Researcher: How does an antibody grip a surface crowded with charges of both signs? This site mixes acidic side chains and lysines with a few leucines, across helices and loops, and any polar group that gets buried needs a replacement for the water it loses. The target is the XRE-family helix-turn-helix domain of a DNA-binding transcriptional regulator from Sphingobacterium.

Its sequence is: MAQSQYRDQEYLVKLGNHIKAIREKKGLSQEDLAELCDVDTRQIGRIERAETNSTISILKKIADKLNINISQLLDF

The starting antibody Fv is: VH: QVQLVQSGAEVKKPGASVKVSCKASGYTFTEYNMHWVRQAPGQGLEWMGYIAPEFDYTKYNEKFKGKATMTSDTSASTAYMELSSLRSDDTAVYYCARLPQPFVSGEDYWGQGTTVTVSS VL: DIVMTQSPSTLSASVGDRVTITCKASQSISTTLAWYQQKPGKAPKLLISDASTLQSGVPSRFSGSGSGTEFTLTISSLQPDDFATYFCQQYYKTPLTFGQGTKLEIK

Modeller: Every structure and binding effect we discuss is computed, not measured. H: and L: mark the antibody's heavy and light chains, target residues have no prefix, and numbering runs sequentially along each chain.

At the start, CDR-H2 supplies most contacts, through H:Y50, H:E54, H:F55, H:Y57 and H:K59. In CDR-H1, H:N33 meets G27, while in CDR-H3, H:F103 and H:V104 rest against E24 and K25. Each mutation is made on the best design so far and compared with it.

Researcher: What does H:Y57N do?

Modeller: Predicted binding is far weaker. The tyrosine hydrogen-bonds to D32 and E35 and lies against them and L36. With asparagine, no reliable bound arrangement emerges. It can form hydrogen bonds too, but is probably too short to cover this stretch of helix.

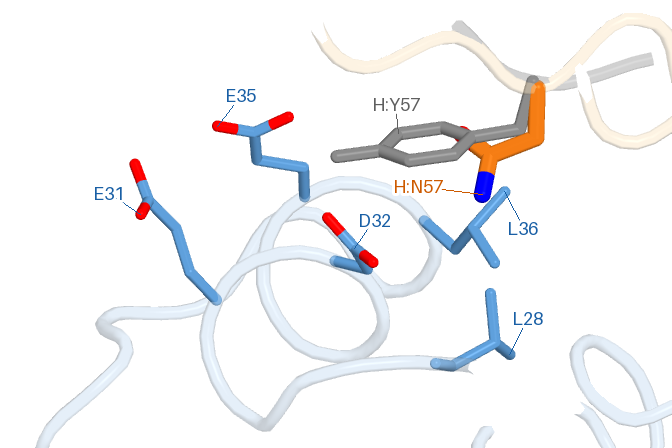
H:Y57N on the earlier pose near D32, E35 and L36, with the old side chain gray, the new one orange and target residues blue. These views use one predicted model apiece and draw its polar contacts as dashes; the text goes by what most predictions agree on, which may be fewer bonds.

Researcher: And H:Y50I, in the same CDR?

Modeller: Computed binding goes down. The tyrosine's hydrogen bond to D32 disappears, and isoleucine, with no polar group on its side chain, finds no lasting contact. The salt bridge from H:K59 to E35 also goes.

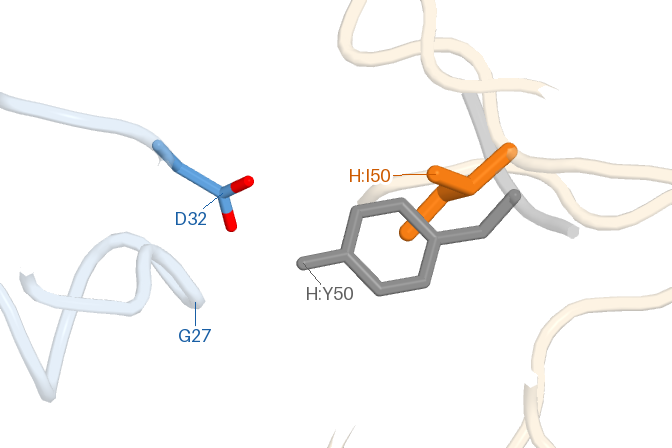
H:Y50I beside G27 and D32.

Researcher: What about H:K59T?

Modeller: Predicted affinity falls sharply. The lysine forms salt bridges with E31, D32 and E35, and the threonine variant cannot be placed on the target with confidence. A short, neutral side chain presumably leaves this acidic patch without its countercharge.

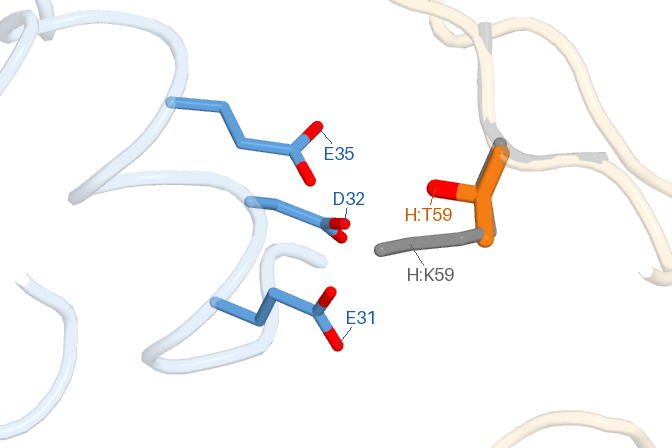
H:K59T on the earlier pose, with E31, D32 and E35.

Researcher: How does H:Y57V fare?

Modeller: It is predicted to impair binding severely, and the complex becomes uncertain. Valine cannot reproduce the tyrosine's hydrogen bonds to D32 and E35, and probably lacks the reach to cover L36.

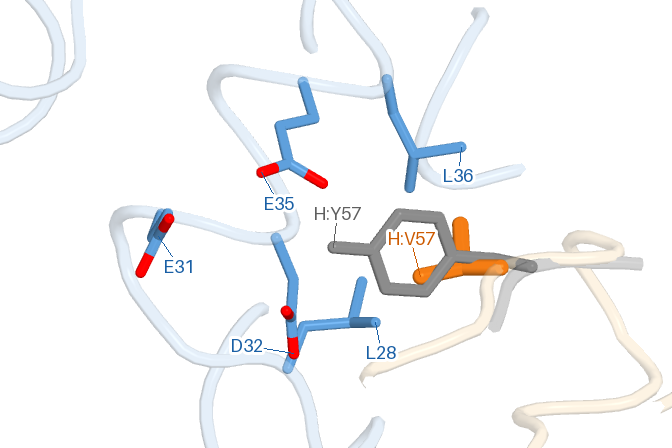
H:Y57V on the earlier pose, near D32, E35 and L36.

Researcher: What happens with H:E54L?

Modeller: Computed binding goes down steeply. The glutamate makes a salt bridge with K26 and a backbone hydrogen bond to N67. Leucine gives no dependable pose, plausibly because the charge pairing is gone.

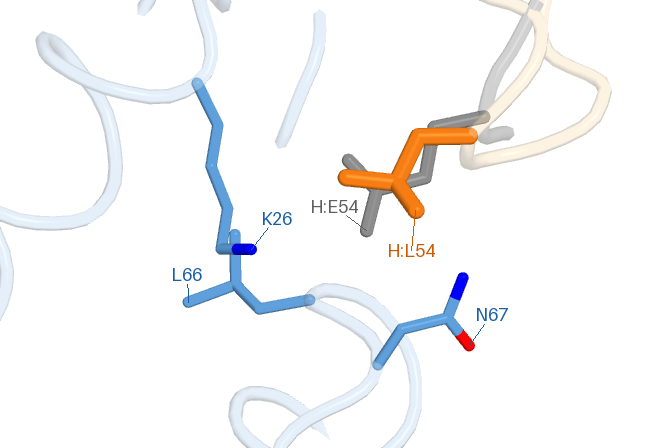
H:E54L with K26, L66 and N67.

Researcher: And H:E54D?

Modeller: This too is predicted to be strongly deleterious, with no trustworthy pose. Aspartate keeps the charge but is one methylene shorter. Taken with leucine, it suggests that pairing with K26 needs both charge and reach.

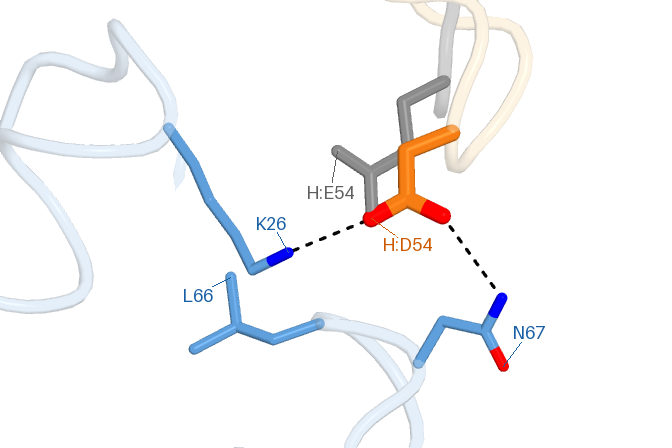
H:E54D with K26, L66 and N67.

Researcher: In CDR-H1, what does H:N33T do?

Modeller: Predicted binding is weaker. Asparagine hydrogen-bonds to the backbone of G27, in a target loop, whereas threonine only grazes that residue. Its hydroxyl likely sits too near its own main chain to replace the amide.

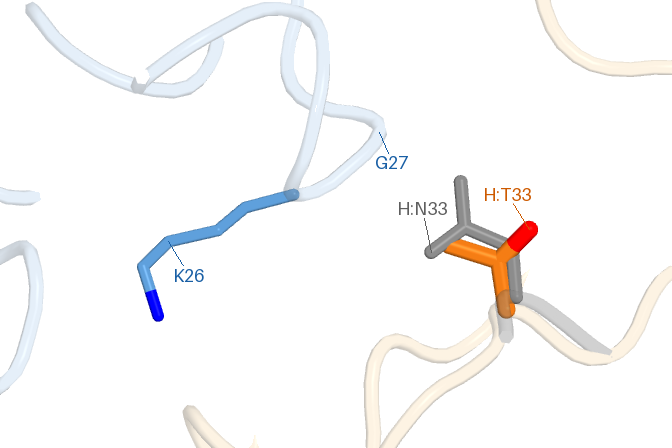
H:N33T near K26 and G27.

Researcher: What about H:Y57M?

Modeller: It is predicted to be about neutral. Methionine lies against D32 and L36 without the tyrosine's hydrogen bonds. Those from H:N33 to G27 and H:Y50 to D32 also vanish, and H:E54 trades its backbone hydrogen bond to N67 for another with that residue. A long, flexible side chain may fit well enough to offset these losses. The starting Fv remains the best design so far.

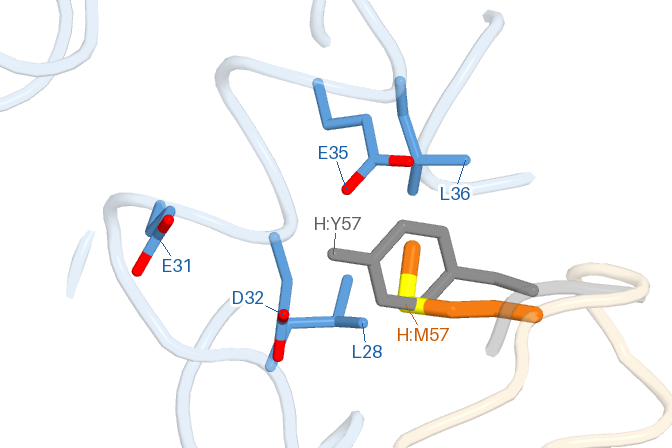
H:Y57M near D32, E35 and L36.

Researcher: And L:L96R, in CDR-L3?

Modeller: Predicted affinity rises, making this the best design so far. Neither leucine nor arginine holds a contact with the target. Elsewhere, H:E54 gains a hydrogen bond to N67, so the effect may be indirect, but the contacts do not show how.

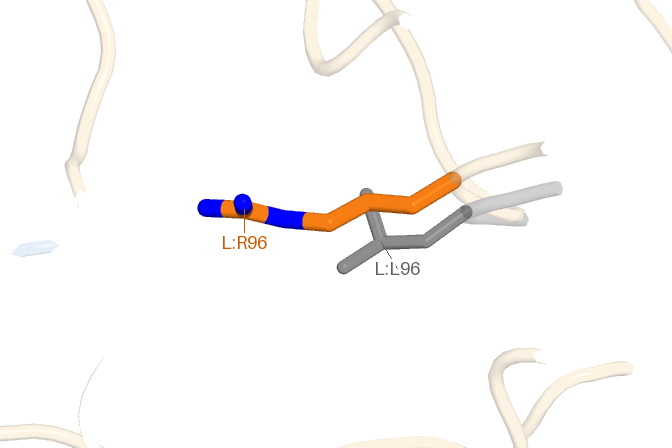
L:L96R, with no target residue close enough to draw.

Researcher: With L:R96 in place, what does H:Y57V do?

Modeller: Predicted binding is again much weaker. The tyrosine's contacts with D32, E35 and L36 give way to an uncertain pose, so the light-chain arginine does not appear to compensate for a short side chain here.

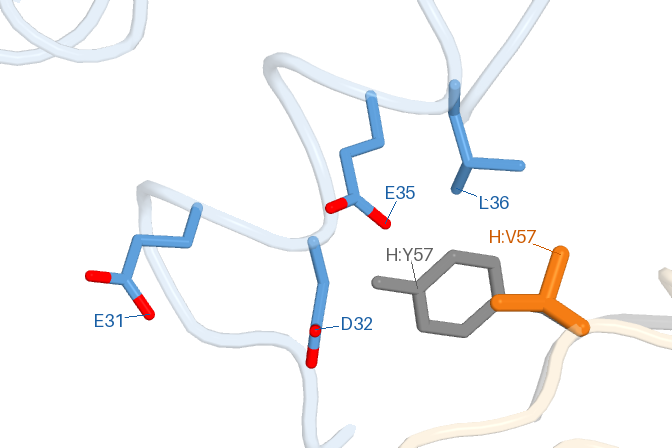
H:Y57V on the earlier pose, with E31, D32, E35 and L36.

Researcher: In CDR-H3, how does H:Q101G fare?

Modeller: It is predicted to impair binding greatly. In the best design so far, the glutamine rests against G27; with glycine, no convincing complex forms. Losing that contact may matter, as may loosening the loop.

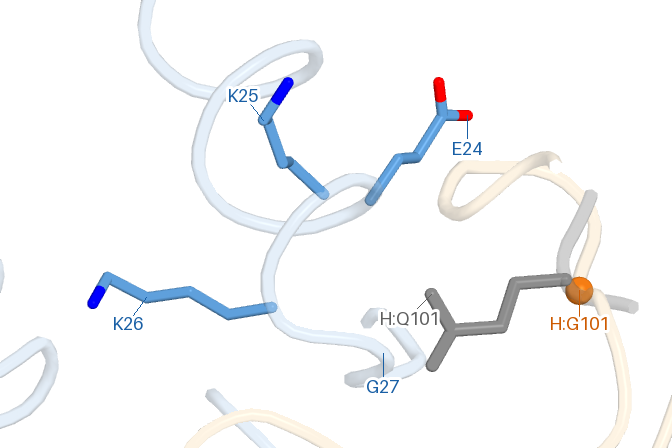
H:Q101G on the earlier pose, near E24, K25, K26 and G27.

Researcher: And H:F103G, in the same loop?

Modeller: Computed binding goes up, and the mutation is carried forward with L:L96R. Phenylalanine leans on E24, which glycine hardly reaches. Perhaps a bulky nonpolar ring is a poor neighbour for a carboxylate, or glycine lets the loop settle differently. The contacts alone do not decide.

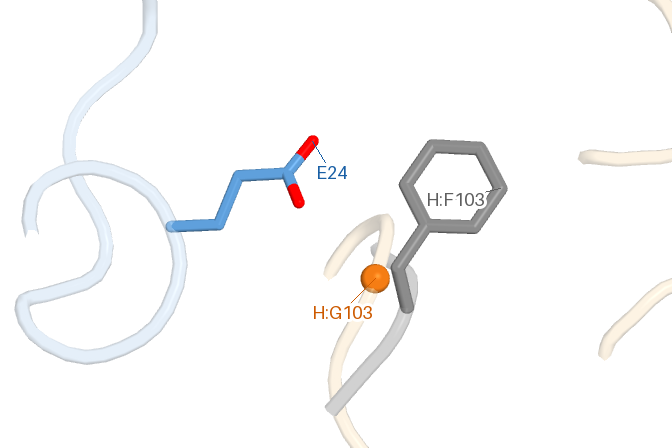
H:F103G beside E24.

Researcher: Back in CDR-H2, what about H:F55T?

Modeller: Predicted affinity falls a long way. The phenyl ring nestles among L28, L36 and L66 and also touches K26 and N67. Threonine yields no reliable placement, probably because it is too small and polar for this hydrophobic patch.

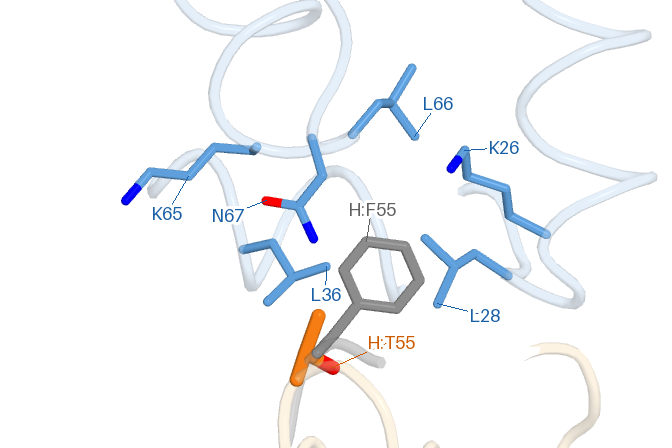
H:F55T on the earlier pose, near K26, L28, L36 and L66.

Researcher: What does H:Y57H do?

Modeller: It is predicted to be deleterious. Histidine keeps the hydrogen bonds and packing with D32 and E35 but loses L36, while H:F55 loses touch with N67. The polar contacts alone seem unable to match tyrosine.

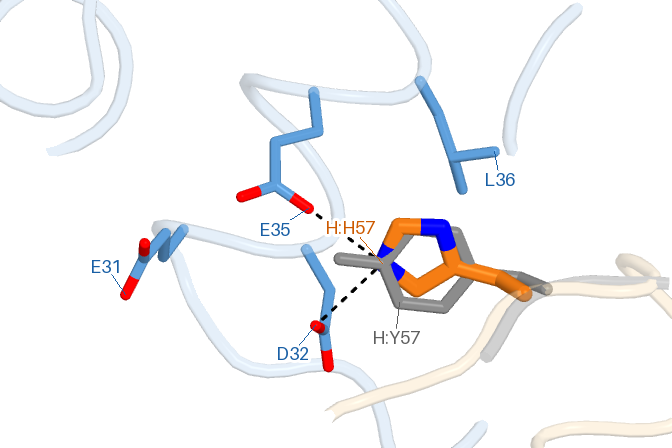
H:Y57H with E31, D32, E35 and L36.

Researcher: And H:Y57F?

Modeller: Predicted binding is weaker. Phenylalanine still covers D32, E35 and L36, but has no hydroxyl for hydrogen bonding. A rigid ring here seems to need both the polar contacts and L36. Methionine, neutral in an earlier background, may manage without the hydrogen bonds by adapting its shape.

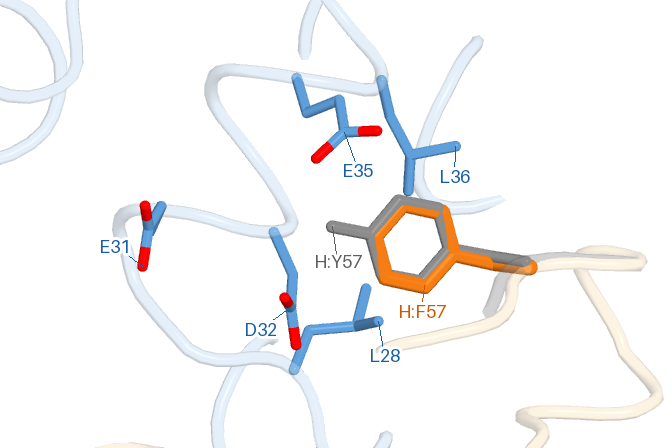
H:Y57F near D32, E35 and L36.

Researcher: What happens with H:P53I?

Modeller: It is predicted to improve binding, and joins the best design so far. Neither residue makes a persistent target contact, so the contacts offer no explanation. Replacing proline might relax the backbone next to H:E54 and H:F55.

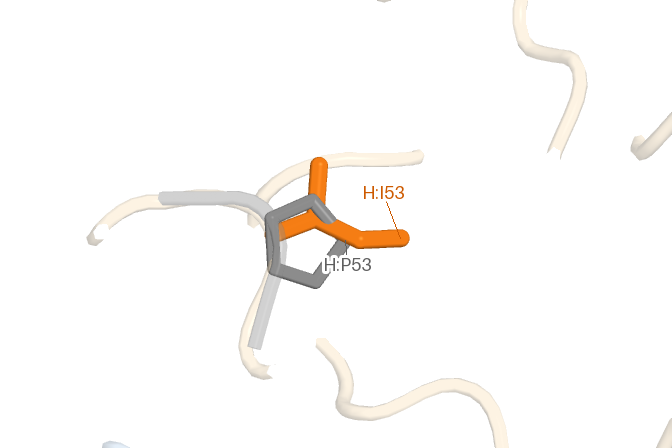
H:P53I, with no target residue near enough to show.

Researcher: How about H:F55Y?

Modeller: Computed binding goes down. Tyrosine retains the packing against K26 and the leucines and adds hydrogen bonds to K26 and the L66 backbone, but loses contact with N67. The new bonds may not repay the cost of stripping water from the hydroxyl and fitting it in.

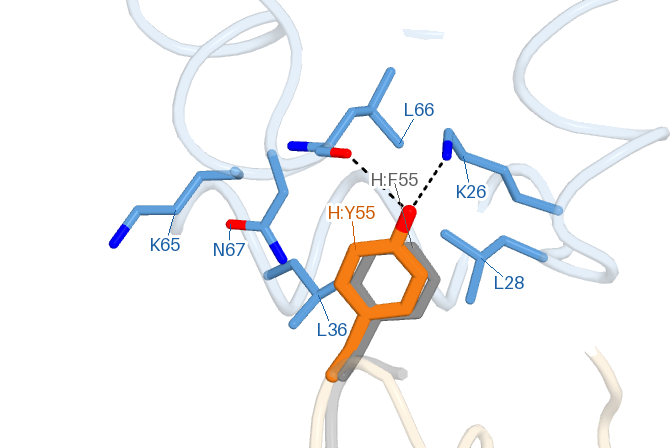
H:F55Y with K26, L28, L36, L66 and N67.

Researcher: And H:F55G?

Modeller: Predicted binding is far weaker, and no credible pose remains. Glycine leaves nothing to cover L28, L36 and L66, which supports the inference from threonine that this patch needs hydrophobic bulk.

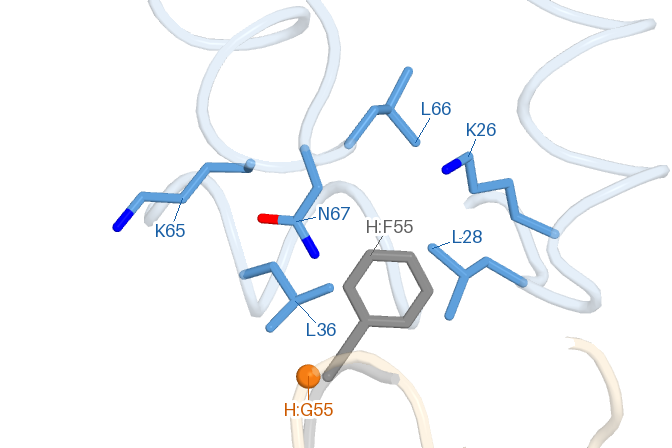
H:F55G on the earlier pose, near K26, L28, L36 and L66.

Researcher: Which design is best overall?

Modeller: The one combining L:L96R, H:F103G and H:P53I. Its predicted binding is far stronger than the starting Fv's, and its interface is modelled with confidence.

Its sequence is: VH: QVQLVQSGAEVKKPGASVKVSCKASGYTFTEYNMHWVRQAPGQGLEWMGYIAIEFDYTKYNEKFKGKATMTSDTSASTAYMELSSLRSDDTAVYYCARLPQPGVSGEDYWGQGTTVTVSS VL: DIVMTQSPSTLSASVGDRVTITCKASQSISTTLAWYQQKPGKAPKLLISDASTLQSGVPSRFSGSGSGTEFTLTISSLQPDDFATYFCQQYYKTPRTFGQGTKLEIK

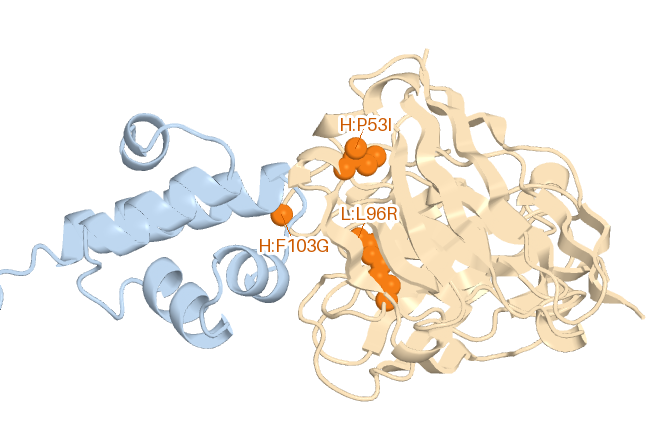
The whole final complex, with the target pale blue, the binder pale orange and side chains that differ from the start as orange spheres.

Researcher: So what does this target want from a binder?

Modeller: The predictions favor a hydrophobic centre flanked by matched charges. Phenylalanine at H:55 covers L28, L36 and L66, glutamate at H:54 reaches K26, and lysine at H:59 pairs with E31 and D32 in the final complex. Tyrosine at H:57 spans the acidic residues and L36, with methionine the only replacement tried that holds level. H:Y50 hydrogen-bonds to D32, while H:N33 and H:Q101 both end up hydrogen-bonded to the G27 backbone.

They disfavor shortening these side chains, even when the charge is kept, as well as removing those charges or adding a hydroxyl at H:55. The predicted gains lie outside that core: glycine at H:103 in place of a ring against E24, and isoleucine at H:53 and arginine at L:96, neither of which steadily touches the target.